The target was a bacterial N-acetyltransferase domain-containing protein, with this sequence: MFHLRPIQAKDNAAIAQIIRHVSKEFGLAPESGFAVADPILDNLFQVYDAAHAAYWVVVDENDQVFGGGGLSPLQGDNSILEIQKMYFLPELRGLGFAKKILENAFIFAQENGYKSCYLETTKELWQAVKLYEKLGFVHLDKPKGHTGHSHACEIWMLKQL

The starting design was a minibinder of 64 residues: MITREELLEIRNRTFEALKEMKKEFLEEVRRRGLDEEEMERKFNEFAFMVMAKFDVLALDLFGD

Backbone model:
């Protein structure tokens, strides 16, 4: 039995391990623009404990972390919140938690005066694109902002709130 | 009409079946001397694609 809650400082090590594990699972190597050794990954609670930022984790009945996702201002265009670090262990996939996190993110964005959310993803994960389309994201023909990984992510999407 | 509980059962059975399929797939990859790391990534992409469809299916059937 899994449930969603905001990230806590005690989750830092577990979520970092999950991000590194899932990155390896799909071959998202450091040379492709992902810095898996980046100390930011070990301090996600602190990263998202900021104005107009939020992160949620999915935990089991023993409070063990199995995935998460969040959002913060898009680098290069702070009028948009960017969906970030959506990572799930295989045990969580197909249980609706990507949708649950996105719905929390949309509410959070609206409550903070934002009119749109943005995401970038890769062709290897294109099946999630169908979910994003059903949730109101539309494809863009070029990236927004300066995320630093737009060239590694070939799919850019925007949702008007 | 399928229920949410029935869909969850099918999802859970599919997840377990994919785990067993992965074991058999990688054993064959090793027996043939193929690149195990590359083939595992390809299987993981396939399994992700299969499991992700349950999220879309739940939206289509139940609106959530």
């Amino acid at each position: 039995m899994f449930h969603l809650r905001p990230i806590q400082a005690k989750d830092n090590a577990a979520i970092a391990q999950i991000i590194r594990h899932v990155s390896k699972e799909f071959g998202l190597a450091p040379e492709s623009g992902f810095a898996v050794a980046d100390p930011i990954l070990d301090n996600l609670f602190q990263v998202y404990d900021a104005a107009h930022a939020a992160y949620w984790v999915v935990v089991d009945e023993n409070d063990q972390v199995f995935g998460g996702g969040g959002l913060s201002p898009l680098q290069g265009d702070n009028s948009i919140l960017e969906i970030q670090k959506m990572y799930f262990l295989p045990e969580l996939r197909g249980l609706g938690f990507a949708k649950k996190i996105l719905e929390n993110a949309f509410i959070f964005a609206q409550e903070n005066g934002y009119k749109s959310c943005y995401l970038e993803t890769t062709k290897e994960l294109w099946q999630a694109v169908k979910l994003y389309e059903k949730l109101g994201f539309v494809h863009l023909d070029k990236p927004k902002g300066h995320t630093g990984h737009s060239h590694a992510c070939e799919i850019w999407m925007l949702k008007q709130l | 009409m399928i229920t949410r509980e029935e869909l969850l059962e099918i999802r859970n059975r599919t997840f377990e079946a994919l785990k067993e399929m992965k074991k058999e797939f990688l054993e064959e990859v090793r027996r043939r001397g193929l690149d195990e790391e590359e083939m595992e990534r390809k299987f993981n992409e396939f399994a992700f694609m299969v499991m992700a469809k349950f999220d879309v299916l739940a939206l289509d059937l139940f609106g959530d």

The site took in three parts of the target: a patch around E25 and F26, the stretch from P90 to K99 with its R93 to G96 loop, and the mostly helical stretch from E124 to L135. From the binder's first helix, R11 and F15 met the target around P90 to L95. The second helix supplied most of the other contacts, from N44 beside target E25 to D60 beside target K134.

All structures and effects on binding described here were computed, not measured, and may be mistaken. Each variant was made from and compared with the parent, meaning the best design up to that point.

M39E was favored by the calculation and became the parent. Position 39, on the binder's second helix, had no lasting contact with the target as either methionine or glutamate. Nearby, binder R41 gained a contact with target F26, so the benefit may have been indirect, though the contacts did not establish a cause.

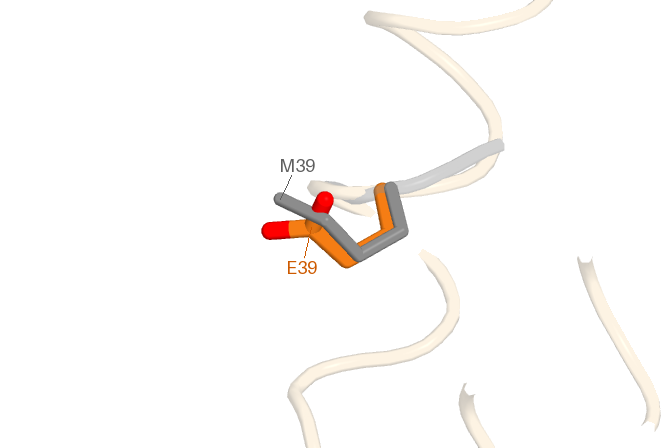
M39E, with the old side chain in gray and the new in orange; target residues, blue in the close-ups, were too distant to be drawn here. Each close-up shows one of several predicted models, with close polar atoms joined by dashes; only those that persist from model to model count as bonds in the text.

D55H/D64Q was strongly disfavored. In the parent, binder D55 hydrogen-bonded to the backbone of target L95 and G96, and the backbone of D64, at the binder's tail, bonded to target K99. The variant could not be placed reliably on the target. Losing the aspartate at the loop was a plausible cause, but this pair alone could not separate the two substitutions.

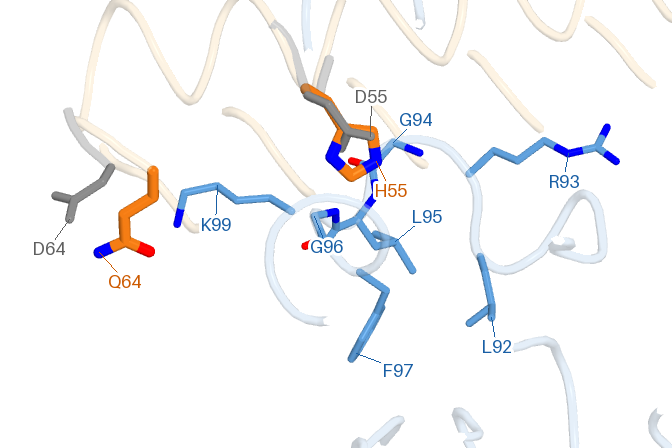
D55H/D64Q laid onto the parent's pose, with target residues L92 to F97 and K99.

The calculation strongly disfavored D60L. Binder D60, near the end of the second helix, had formed a salt bridge with target K134, and with leucine there no dependable binding pose emerged. Leucine cannot pair with a lysine's charge, which suggested that the bridge helped hold this end of the helix in place.

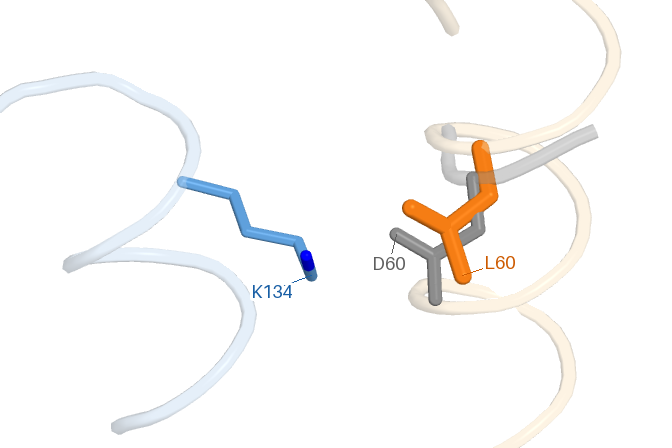
D60L laid onto the parent's pose, beside target K134.

R41Y/M51E, both in the second helix, was heavily disfavored. The tyrosine kept the arginine's contact with target F26 and added G27, while the glutamate stayed against target R93 and formed a salt bridge with it. Elsewhere, binder F15 left target P90 and E91 for R93, and binder E45 left target F26 for E124. These rearrangements, or the cost of burying a charge, may have outweighed the new bridge, though neither substitution was tested alone.

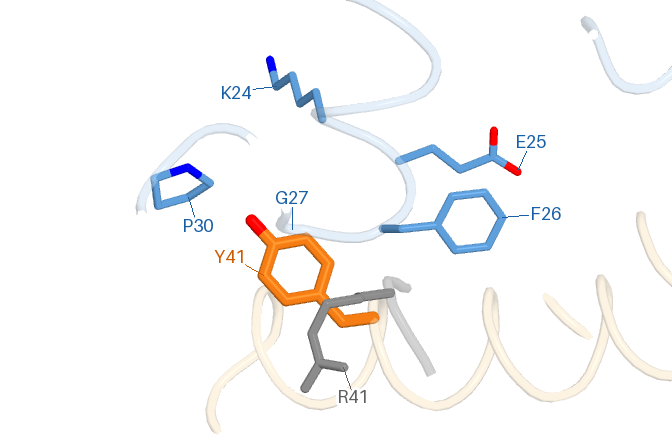
R41Y, with target residues K24 to G27 and P30.

D55E was strongly disfavored by the calculation. The binder's glutamate still lay against target G94, but it gave up the hydrogen bonds to the backbone of L95 and G96 and bonded to that of A98 instead. Since the charge was unchanged, the likely issue was reach: an extra methylene carried the carboxylate past the place where aspartate fitted the loop.

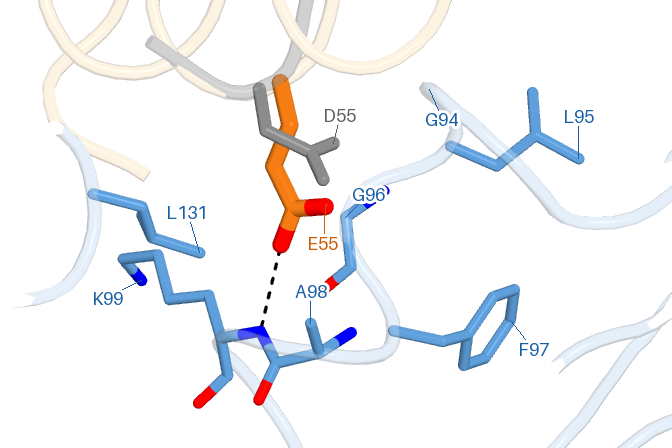
D55E, with target residues G94 to K99 and L131.

The calculation disfavored K53M. This second-helix residue rested against target Q127 as both lysine and methionine, so the contacts did not account for the difference. The parent kept its lysine.

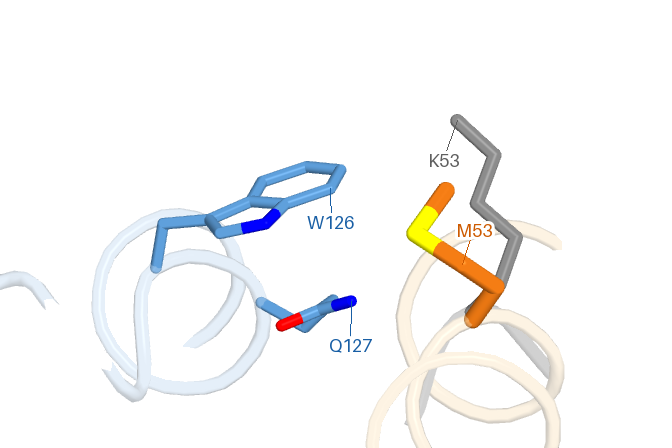
K53M, beside target W126 and Q127.

R11H came out strongly disfavored. From the binder's first helix, the arginine had hydrogen-bonded to the backbone of target P90, E91 and R93 and leaned on L95. The histidine variant had no trustworthy placement. Arginine is long and can donate hydrogen bonds to several backbone carbonyls at once, an arrangement that a short ring probably could not reproduce.

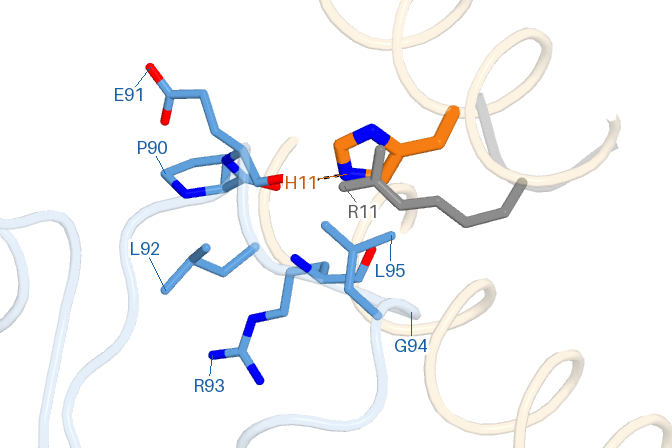
R11H, with target residues P90 to L95.

D55F was disfavored by a wide margin. The calculation could not settle on how this variant sat on the target. A phenyl ring has no way to accept the hydrogen bonds that binder D55 took from the backbone of target L95 and G96, and it needs much more room. Together with D55E, this pointed to a need for both short reach and hydrogen bonding.

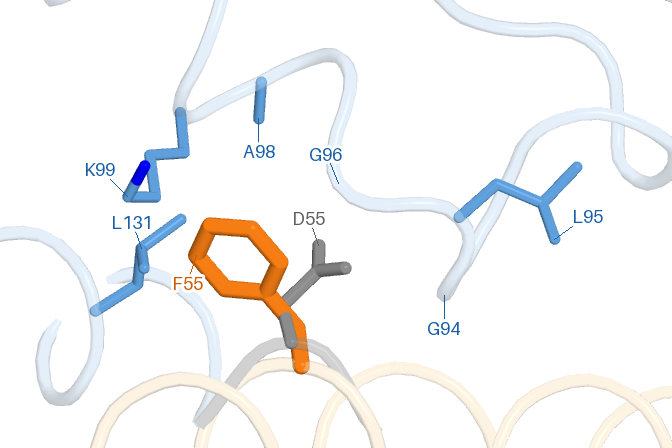
D55F laid onto the parent's pose, with target G94, L95, G96, A98, K99 and L131.

The calculation favored E45I/A52V, and both second-helix substitutions joined M39E in the parent. Where binder E45 had touched target F26, isoleucine lay against E124 and L125. Valine sat more fully against target Q127, which alanine had only grazed. Binder R41 also gained a salt bridge with target E124, and binder L59 reached target L135, although binder R11 lost its bond to target P90. Fuller nonpolar packing and the removal of a negative charge near target E124 could both have helped, and the credit could not be divided.

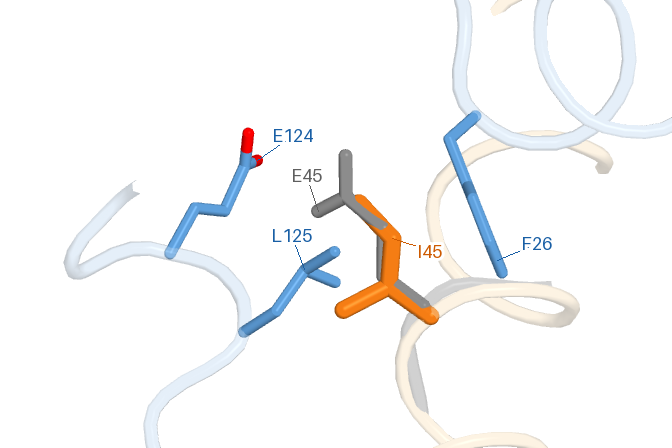
E45I, with target F26, E124 and L125.

R41K/V52D was strongly disfavored against this new parent. The lysine lost the arginine's contacts with target F26, G27 and E124 and only brushed K24 and E25. The aspartate stayed by target Q127 and formed a salt bridge with R93. Meanwhile, binder N44 lost its hold on target E25, and binder E40 came close to that same negative residue. As with R41Y/M51E, a new bridge to target R93 apparently failed to make up for the disruption around it.

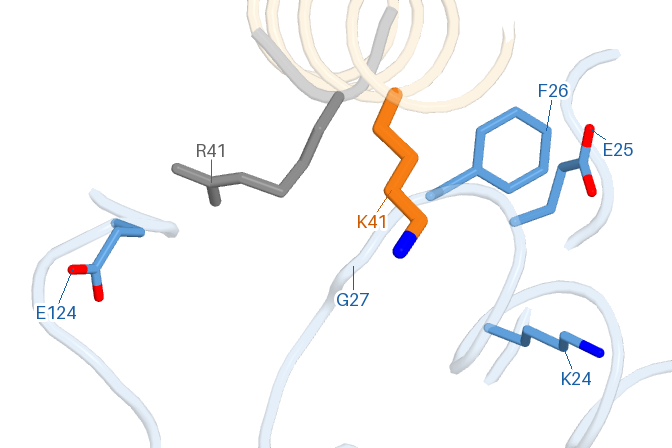
R41K from the R41K/V52D variant, with target K24 to G27 and E124.

M49N was favored by the calculation and was carried forward. In the middle of the binder's second helix, methionine had rested against target L125, W126 and Q127. Asparagine kept those contacts and added hydrogen bonds to the backbone of E124, W126 and Q127. Its amide can both donate and accept, so it probably satisfied backbone groups that methionine had merely covered. A polar side chain can suit an interface well when its partners are within reach.

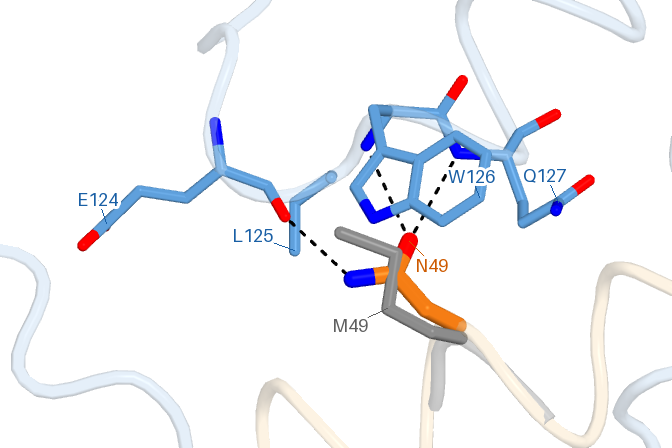
M49N, with target residues E124 to Q127.

R11V/I45V was disfavored. Binder V11 touched target R93 but lacked the arginine's backbone hydrogen bonds, and binder V45 kept target E124 while losing F26, which isoleucine touched in this parent. The binder also shifted, bringing its R4 and L8 to the target loop around G94 as its F15, F48 and F54 lost contacts. The new contacts may have offered partial compensation, but the share of each substitution remained unknown.

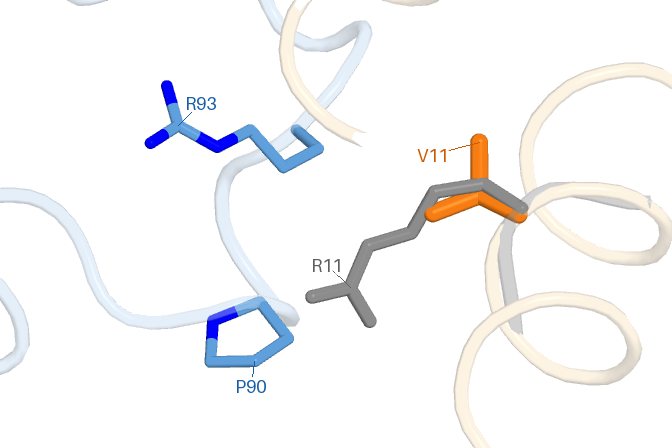
R11V, with the parent laid onto the variant's pose, beside target P90 and R93.

The calculation strongly disfavored R11K/F54S. Lysine lay against target G94 without the arginine's bonds to the backbone of E91 and R93. On the second helix, serine hardly reached target G94, where phenylalanine had rested. The pose moved, and binder D64 lost its bond to target K99. A positive charge at position 11 was thus not enough to preserve the interface, at least with the ring at 54 also gone.

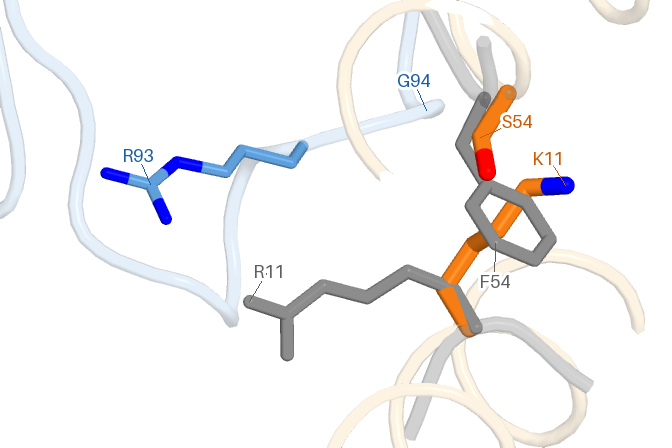
R11K/F54S, with the parent laid onto the variant's pose, beside target R93 and G94.

D60E was neither favored nor disfavored, and the parent retained D60. Glutamate preserved the salt bridge with target K134 and also lay along that side chain. Set beside D60L, this suggested that charge mattered more than length here. A flexible lysine can presumably follow a longer partner, whereas the loop backbone facing binder D55 has less freedom to do so.

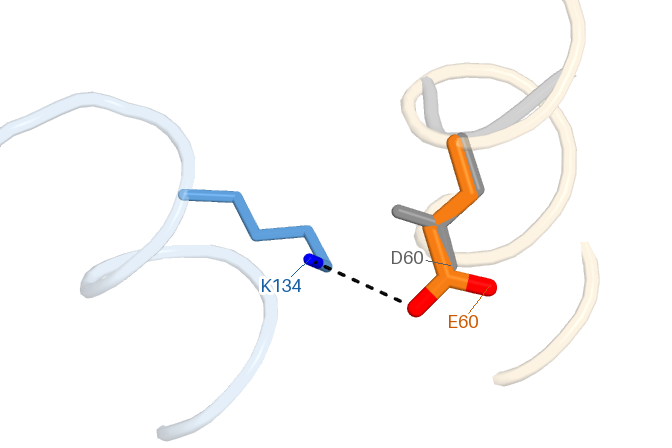
D60E, beside target K134.

R11P/F48W was heavily disfavored by the calculation. Proline made no persistent contact with the target, forfeiting the arginine's hydrogen bonds, and it also tends to disrupt helices. On the second helix, tryptophan kept the phenylalanine's contacts with target F26, L125 and A128 but lost R93. The other variants at position 11 made proline the likelier cause, leaving the effect of tryptophan unresolved.

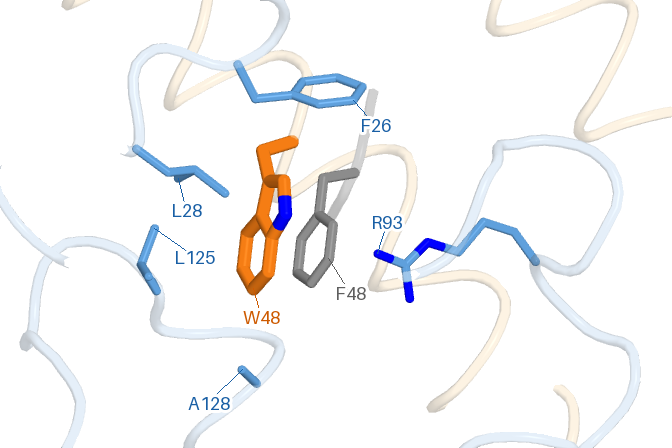
F48W, with target F26, L28, R93, L125 and A128.

R41K alone came out about level with the parent and was not adopted. Lysine held the contacts with target F26 and G27 but lost the salt bridge to E124, which therefore seemed dispensable. The result also cast suspicion on V52D in the earlier pair, although that variant had a different parent.

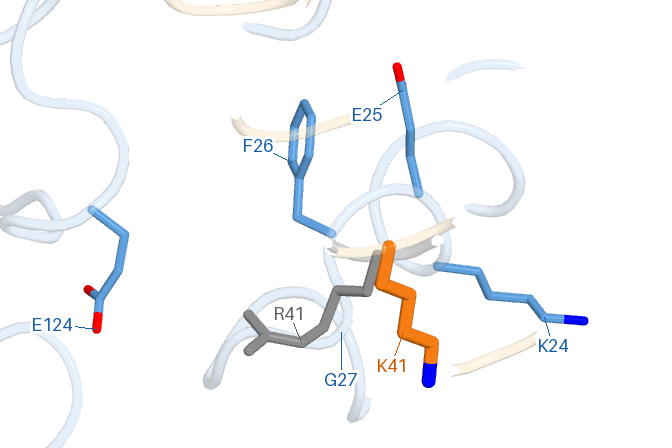
R41K as a single substitution, with target K24 to G27 and E124.

The calculation was indifferent to D64Q, so D64 stayed. At the binder's tail, a backbone hydrogen bond to target K99 gave way to a simple packing contact with the same residue. This tolerance suggested that D55H had been the damaging part of D55H/D64Q, in keeping with the other substitutions at 55.

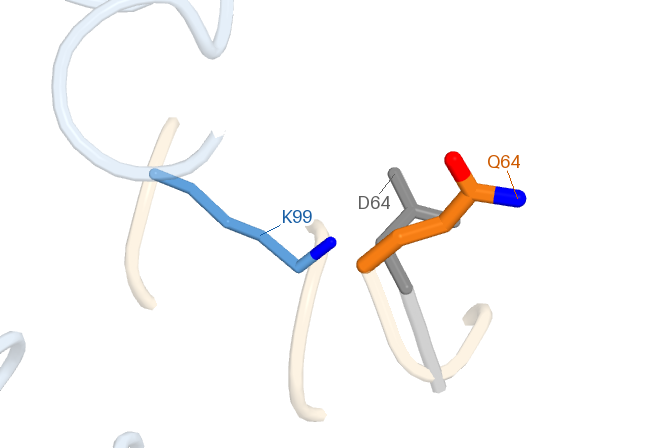
D64Q, beside target K99.

V56M made no appreciable difference to the calculation, and the parent kept its valine. From the second helix, both side chains touched target K130, L131 and K134. A leucine and the hydrocarbon stems of lysines offer an adaptable nonpolar surface, which seemed to accommodate the longer residue without rewarding it.

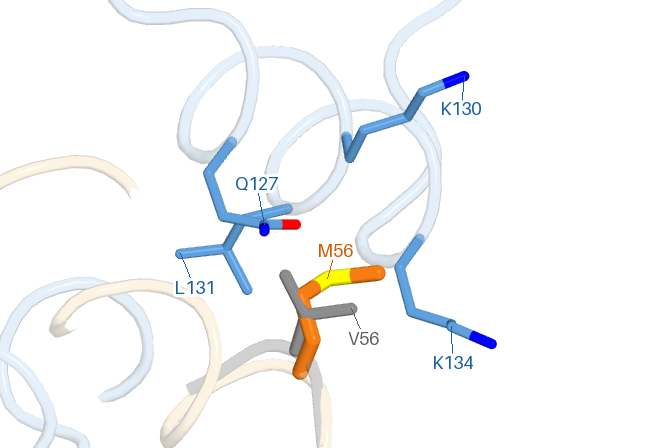
V56M, with target Q127, K130, L131 and K134.

The best design overall carried M39E/E45I/M49N/A52V: MITREELLEIRNRTFEALKEMKKEFLEEVRRRGLDEEEEERKFNIFAFNVMVKFDVLALDLFGD

The calculation strongly favored it over the starting design, and its interface was predicted with confidence.

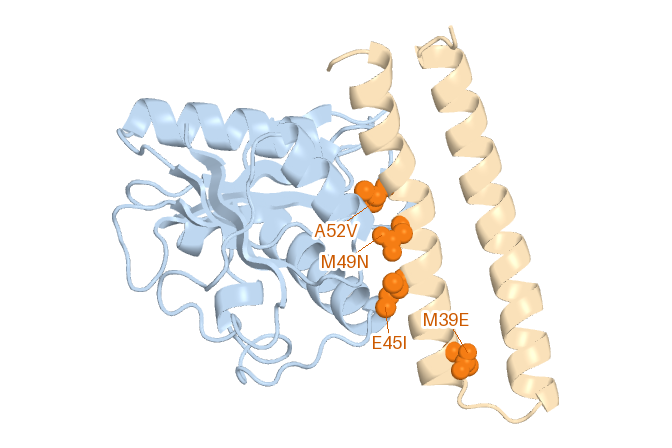
The whole final complex, with the target in pale blue, the binder in pale orange and the side chains that differ from the start as orange spheres.

Above all, the predictions favored a binder that hydrogen-bonded to this target's exposed backbone. That meant a long arginine at binder position 11 for target E91 and R93, a short aspartate at 55 for target L95 and G96, and an asparagine at 49 for target E124, W126 and Q127. They also favored a negative charge at 60 opposite target K134, with either aspartate or glutamate serving.

Around these polar anchors, the preferred design used nonpolar packing. Binder I45 and V52 were favored as a pair, while F15, F48, M51, F54 and L59 lined the interface, although their individual contributions were not isolated. Glutamate was favored over methionine at 39 and lysine over methionine at 53, for reasons the contacts left unclear. There was room for arginine or lysine at 41, valine or methionine at 56, and aspartate or glutamine at 64.

The changes to avoid, by these predictions, were replacing binder R11, putting a larger residue at 55 and removing the charge at 60. Acids at 51 or 52 also called for caution: each formed a salt bridge with target R93, yet each belonged to a double substitution that the calculation strongly disfavored.